# Designing a minibinder against a DUF3224 family protein

A tryptophan on one of the target's strands marked this binding site, with valines, leucines and a phenylalanine around it and acidic residues nearby. The target was a DUF3224 family protein from Alphaproteobacteria, possibly a single domain of it, and the binder had 81 residues. All structures and binding effects here were predicted by computer, not measured in experiments.

Target sequence: MFTKVVCSSLAASLHLTLAPATASAECRTVAGTIDASVVGGEPVNVLGSVSGDLAGATRAVLLDQSEGKDGVLALSLAHDFVTRSRGTLRTSDTATWTPIPGEDGVFHMMTEYTIQDGAGPLAGATGTLRNDGIADTITGLVTLRYEGELCVD

Starting binder: GEEERKDLIRRMEKVLRKIRDNYENGNLPPGVTIWFAKIFINFFLRALGVDPEKYKEAKDKASTPEKLFEVAEKILEKLKG

Predicted structure:
Amino acid sequence: MFTKVVCSSLAASLHLTLAPATASAECRTVAGTIDASVVGGEPVNVLGSVSGDLAGATRAVLLDQSEGKDGVLALSLAHDFVTRSRGTLRTSDTATWTPIPGEDGVFHMMTEYTIQDGAGPLAGATGTLRNDGIADTITGLVTLRYEGELCVD
Amino acid sequence: GEEERKDLIRRMEKVLRKIRDNYENGNLPPGVTIWFAKIFINFFLRALGVDPEKYKEAKDKASTPEKLFEVAEKILEKLKG
């Protein structure tokens, strides 16, 4: 076995493999709007049209709720997003619905989304989103804006 | 005071009537209607100084919007005293 040539080639190969394969995830700010309807089902679902950087469609599932003082609702939800680029995201969410004084039936909504994973062009996605908006329980309509950070490897 | 109490009862009646109308017009699904109506029953009971737990069993037995609206009417009668 002639190891002289193999040893030299191996040493050179090791040097060439020091490329930054461990480069950090690329993160960007994302923002847009969601217009959604609270729809039936067991559990309750919310279906929405998404604009902006995550343009596409979304579906949320109500997982849990509790009532705090002063009529503030605490909600747990999960979202699926399907973007026009065909990337998908799944999120785990916490939200509050705070009654708006003088607007019986209408809540100020705030949500924190934690990205659990993604698929397709968004495979390996991480990050967080926040929303603020209006939930109208007379009509079942939800109107919100979202912003956050999306990181993809 | 008494004027604030009467105002809260009127507001409770008004919001529940709006939800009922949207259910009856086909604009709200039954399960969503139950969820929304329970939110406001509990909200106004708290605002009126009544523990919502007092009526929990009656609300939870209401398997349809119509039954839940009947429970709400009975609660409102008791609040009006």

In the starting model, the binder's helix 2 lay against the target's strands, with binder Trp35 touching target Trp97. Helix 1 met the target's loop residues Asp104 and Ile138. Each step made one replacement in the template, meaning the best design so far, and was compared with it.

## Step 1: I34K

Binder Ile34, in helix 2, had no steady contact with the target. With I34K, the binder was predicted to bind less avidly, so the template stayed. The variant could not be placed reliably, and interface contacts did not explain why.

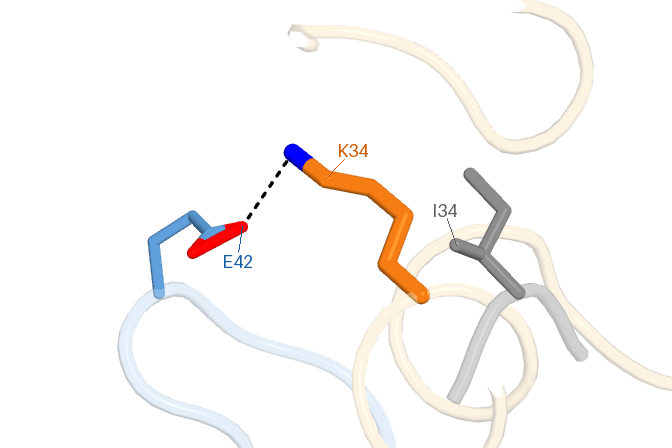
I34K near target Glu42, with the old side chain gray, the new one orange and target residues blue. Here and below, any dashes link polar atoms that lie close in one sampled model; the description keeps to bonds found in a majority of the models.

## Step 2: L48A

Binder Leu48, also in helix 2, likewise lacked a lasting target contact. Provided L48A was present, the binder's modelled hold tightened greatly, and this variant became the template. Ala48 stayed clear of the target too, so the effect was presumably indirect, perhaps through how the binder's helices settled together.

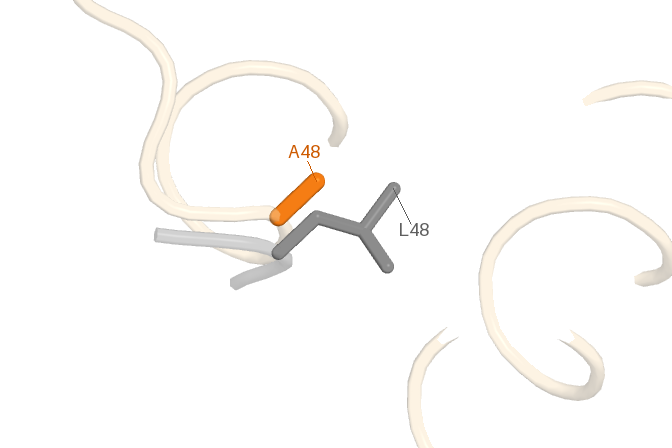
L48A, with no target residue close enough to draw.

## Step 3: I34K

Binder Ile34, still without a steady target partner, was replaced again, now alongside Ala48. The computed guess was that I34K weakened binding greatly, and it was dropped. Again no dependable pose emerged. Isoleucine may have supported the binder's own fold in a way charged lysine could not.

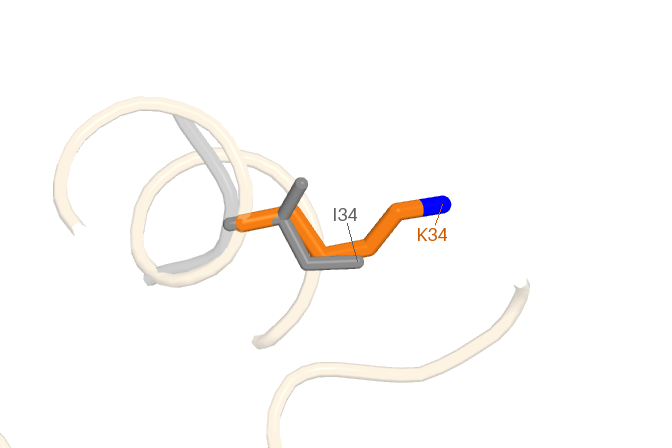
I34K laid onto the template's pose, with no target residue in range.

## Step 4: F36Q

Binder Phe36, in helix 2, rested against target Val38, Trp97, Thr137 and Gly140. With F36Q, predicted binding was far less avid, and the template stood. The variant's position was uncertain. A polar amide was probably a poor substitute for a ring on this largely nonpolar patch.

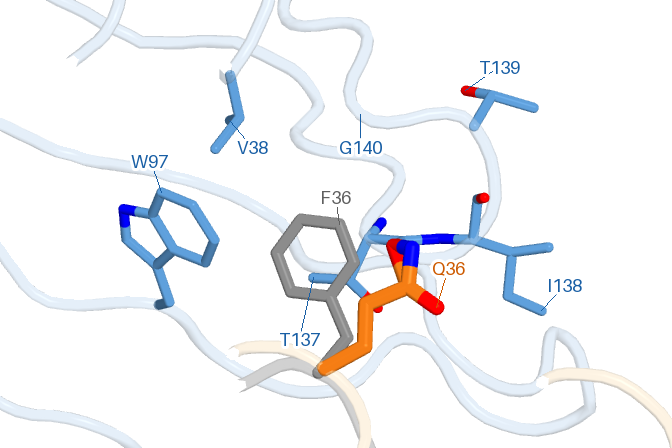
F36Q among target Val38, Trp97, Thr137 and Gly140.

## Step 5: F40M

Binder Phe40, one turn further along, touched target Gly105, Phe107 and Thr137. Provided F40M was present, the predicted hold became much tighter, and L48A/F40M became the template.

Met40 kept Gly105 and Phe107 but left Thr137. Binder Val15 and Ile19 now reached target Ile138, and binder Ile39 reached target Phe107, while binder Phe43 lost target Gly71. Slimmer, flexible methionine may have let both helices sit closer to the target.

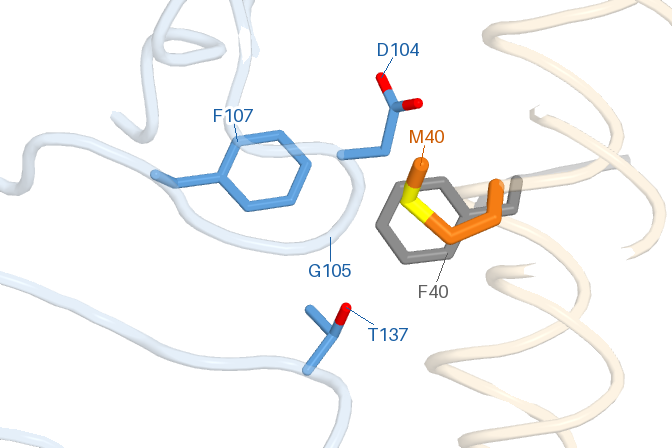
F40M beside target Asp104, Gly105, Phe107 and Thr137.

## Step 6: R46V

Binder Arg46, late in helix 2, formed a salt bridge with target Glu67 and leaned on target Lys69. The model's estimate was that R46V weakened binding sharply, so arginine stayed. Val46 made no steady target contact, and the pose shifted. Valine likely lacked both the reach and the charge to engage Glu67.

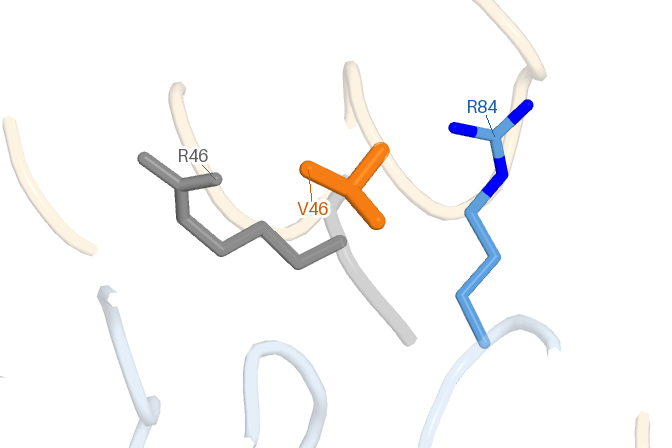
R46V near target Arg84, with the old binder laid onto the new pose.

## Step 7: R46K

Binder Arg46, partner of target Glu67 and Lys69, was next exchanged for lysine. With R46K, the binder was expected to bind about as before, and the template was unchanged. Lys46 kept the salt bridge and hydrogen-bonded to the backbone of target Gly68. Either long, positive side chain seemed to serve.

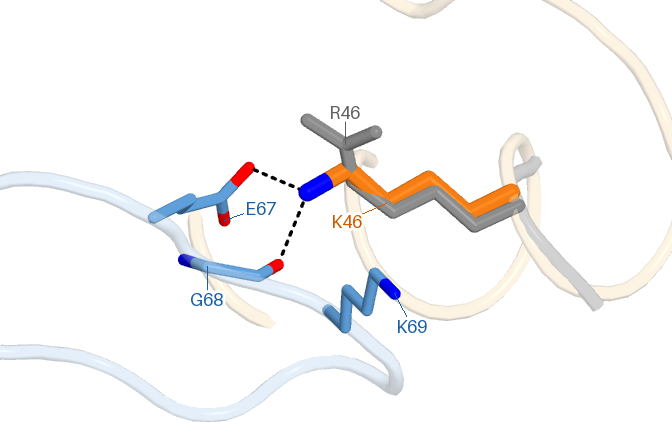
R46K beside target Glu67, Gly68 and Lys69.

## Step 8: V15N

Binder Val15, in helix 1, touched target Asp104 and Ile138. Provided V15N was present, the modelled hold loosened greatly, and the replacement was discarded. No trustworthy pose was found. Asparagine, though similar in size, is polar and probably suited Ile138 poorly.

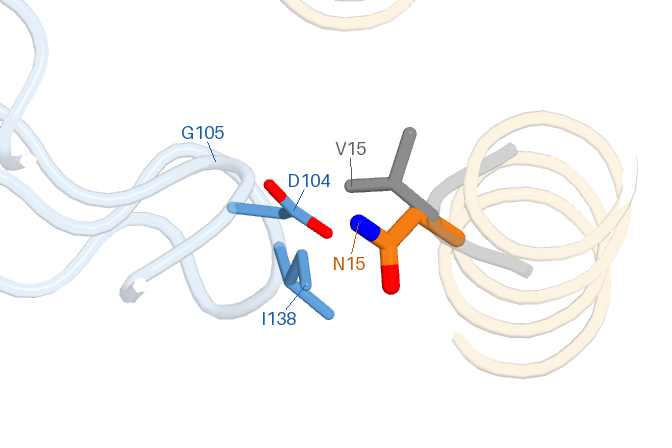
V15N near target Asp104, Gly105 and Ile138.

## Step 9: I19M

Binder Ile19, in helix 1, lay against target Ile138. The prediction was that I19M left binding about unchanged, so the template remained. Met19 touched target Thr137 instead, and binder Val15 lost Ile138. A long nonpolar side chain could apparently find comparable contact on the same loop.

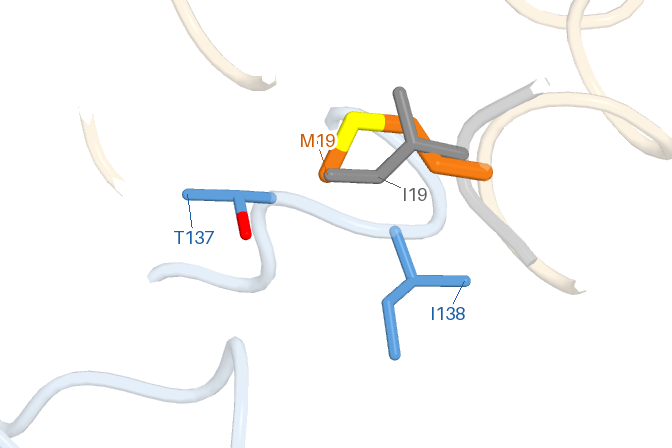
I19M beside target Thr137 and Ile138.

## Step 10: N42Y

Binder Asn42, in helix 2, lay against target Glu67 and hydrogen-bonded to it. With N42Y, computed binding was much less avid, and asparagine was retained.

Tyr42 still touched Glu67, but without the hydrogen bond, and the pose moved. Binder Arg46 lost its salt bridge and its contact with target Lys69, and binder Pro29 lost target Val39. The bulky ring probably disrupted the polar pairing around Glu67.

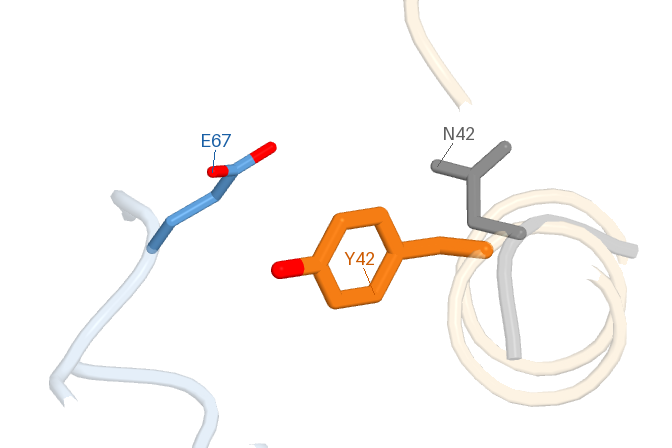
N42Y beside target Glu67.

## Step 11: I39W

Binder Ile39, midway along helix 2, touched target Leu73 and Phe107. Provided I39W was present, the predicted hold was far looser, and the template stayed. The model could not settle on a placement. Tryptophan was likely too large for the space isoleucine filled.

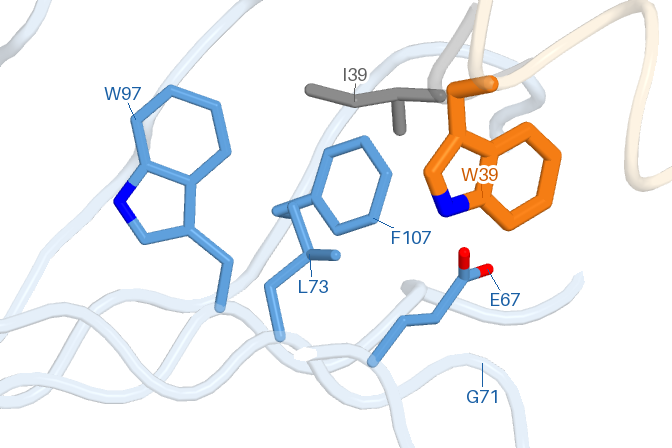
I39W laid onto the template's pose, among target Leu73, Trp97 and Phe107.

## Step 12: R11L

Binder Arg11, in helix 1, lay along target Asp104 and formed a salt bridge with it. The computed guess was that R11L weakened binding greatly, so it was not kept. The pose was unreliable, plausibly because leucine offered the aspartate no opposite charge.

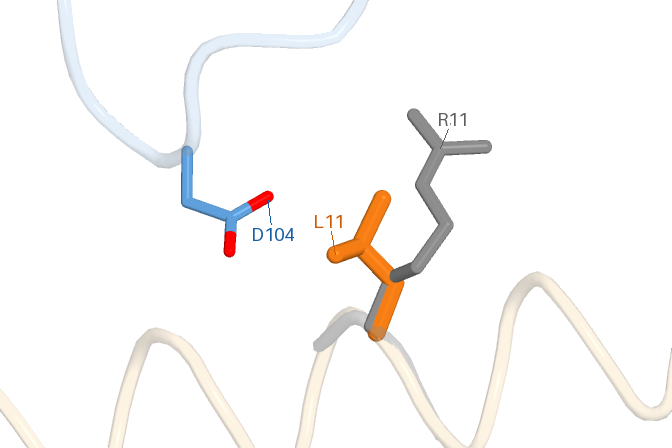
R11L near target Asp104.

## Step 13: F36D

Binder Phe36, against target Val38, Trp97, Thr137 and Gly140, was changed to aspartate. With F36D, the binder was predicted to bind far less avidly, and the template stood. No convincing pose resulted. Aspartate would have removed the ring and put a charge on a surface ill suited to burying it.

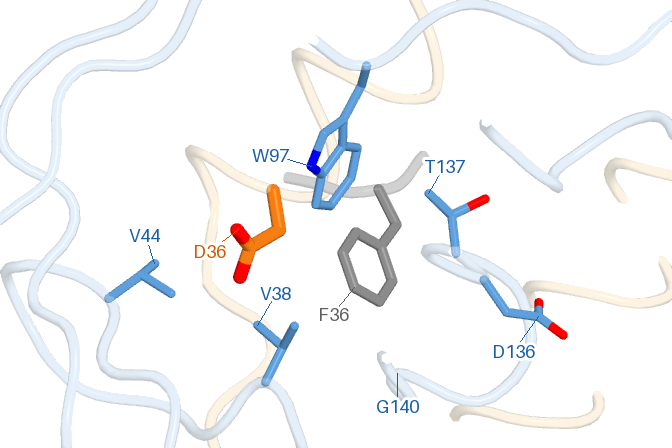
F36D laid onto the template's pose, near target Val38, Trp97, Asp136 and Thr137.

## Step 14: R46Y

Binder Arg46, bridged to target Glu67 and touching Lys69, was replaced by tyrosine. Provided R46Y was present, the modelled hold slackened greatly, so arginine stayed. Tyr46 only grazed target Glu67 and Gly68, and binder Pro29 lost target Val39. Taken with valine and lysine, this suggested that positive charge mattered more than bulk.

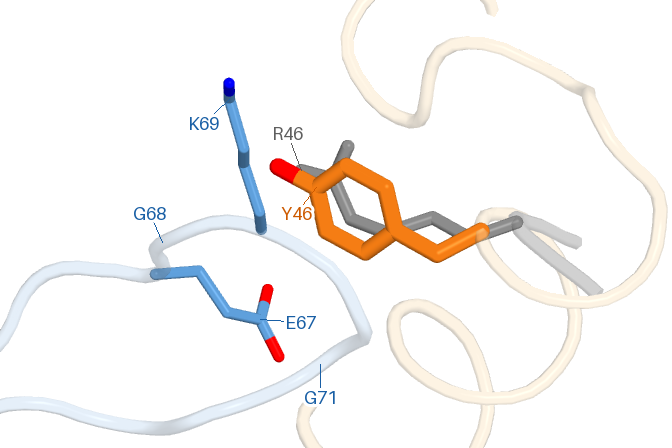
R46Y near target Glu67, Gly68, Lys69 and Gly71.

## Step 15: R11I

Binder Arg11, the salt-bridge partner of target Asp104, was changed to isoleucine. The model's estimate was that R11I weakened binding sharply, and it was dropped. Ile11 still touched Asp104 but could not pair with its charge. Binder Val15 lost target Ile138, and binder Phe44 lost Asp104. As with leucine, the missing salt bridge was the likely cause.

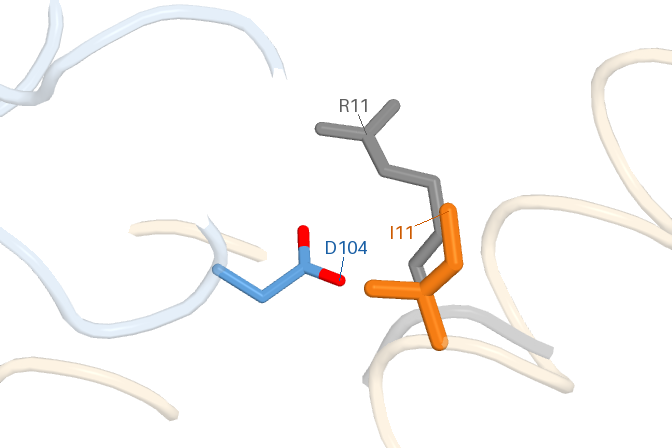
R11I beside target Asp104.

## Step 16: V15L

Binder Val15, in contact with target Asp104 and Ile138, was enlarged to leucine. With V15L, predicted binding was much less avid, and valine was retained.

Leu15 had no steady target partner, and the binder shifted. Binder Ile19, Pro29 and Ile39 lost target Ile138, Val39 and Phe107, respectively. Together with asparagine, this suggested a need for valine's compact shape as well as its nonpolar character.

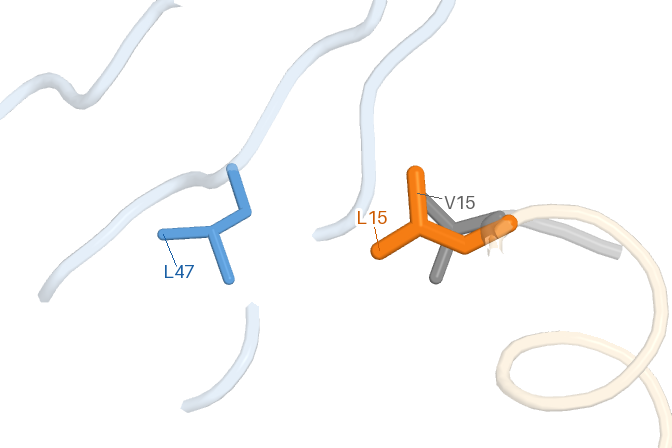
V15L near target Leu47, with the old binder laid onto the new pose.

## Step 17: N22Q

Binder Asn22, in helix 1, hydrogen-bonded to the backbone of target Ile138. Provided N22Q was present, the predicted hold stayed about the same, and the template was unchanged. Gln22 rested against Ile138 without that bond, so the bond seemed dispensable when other contact replaced it.

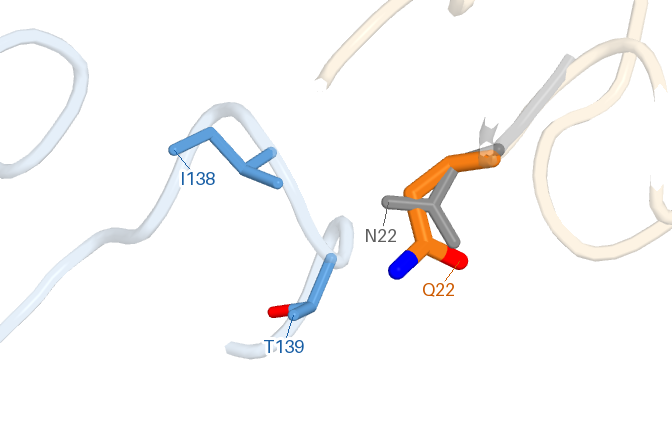
N22Q beside target Ile138 and Thr139.

## Step 18: I19V

Binder Ile19, touching target Ile138, was shortened to valine. The prediction was that I19V weakened binding greatly, so isoleucine stayed. The variant had no well-defined pose. Since methionine was tolerated, valine may have been too short to reach the loop.

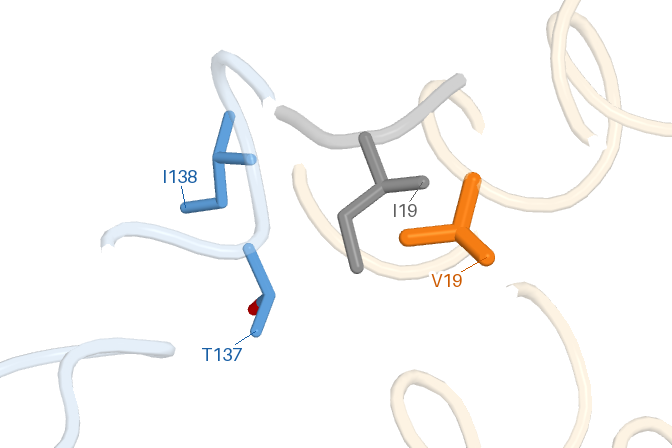
I19V near target Thr137 and Ile138.

## Step 19: F36Y

Binder Phe36, seated on target Val38, Trp97, Thr137 and Gly140, gained a hydroxyl as tyrosine. With F36Y, computed binding was far less avid, and the template stood.

Tyr36 kept the same partners, and binder Pro29 lost target Val39, which hardly explained so large a drop. Burying the hydroxyl may have been costly, since all three replacements here added polarity.

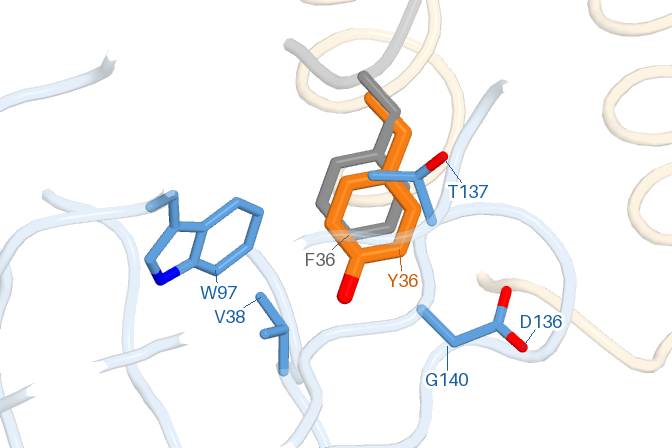
F36Y among target Val38, Trp97, Asp136, Thr137 and Gly140.

## The resulting design: L48A/F40M

The best design carried L48A/F40M. It was predicted to bind far better than the starting binder, with a confidently modelled interface.

Final binder: GEEERKDLIRRMEKVLRKIRDNYENGNLPPGVTIWFAKIMINFFLRAAGVDPEKYKEAKDKASTPEKLFEVAEKILEKLKG

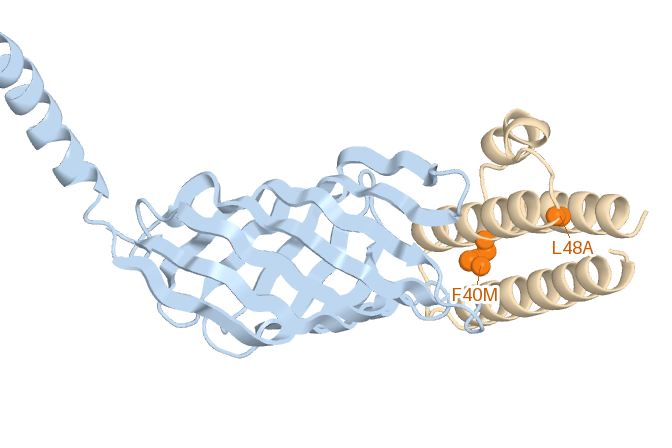
The final complex, with the target pale blue, the binder pale orange and the side chains that differ from the start as orange spheres.

## What this target wants

The predictions favored a closely fitted nonpolar center on the binder's helix 2: phenylalanine at 36 against target Val38 and Trp97, isoleucine at 39 against Leu73 and Phe107, and methionine over phenylalanine at 40. Binder Trp35 lay across the target's strands and hydrogen-bonded to Gln65, but was never varied. On helix 1, they favored compact valine at 15 and isoleucine or methionine at 19, facing the target's Ile138 loop. Position 22 accepted asparagine or glutamine.

Around that center, the models favored partners for the target's acids: arginine at 11 for Asp104, and asparagine at 42 with arginine or lysine at 46 for Glu67. Away from the interface, they preferred alanine to leucine at 48 and isoleucine to lysine at 34.

The changes to avoid, according to the predictions, were removing the positive charge at 11 or 46, adding polarity at 15 or 36, adding bulk at 15, 39 or 42, and shortening the side chain at 19.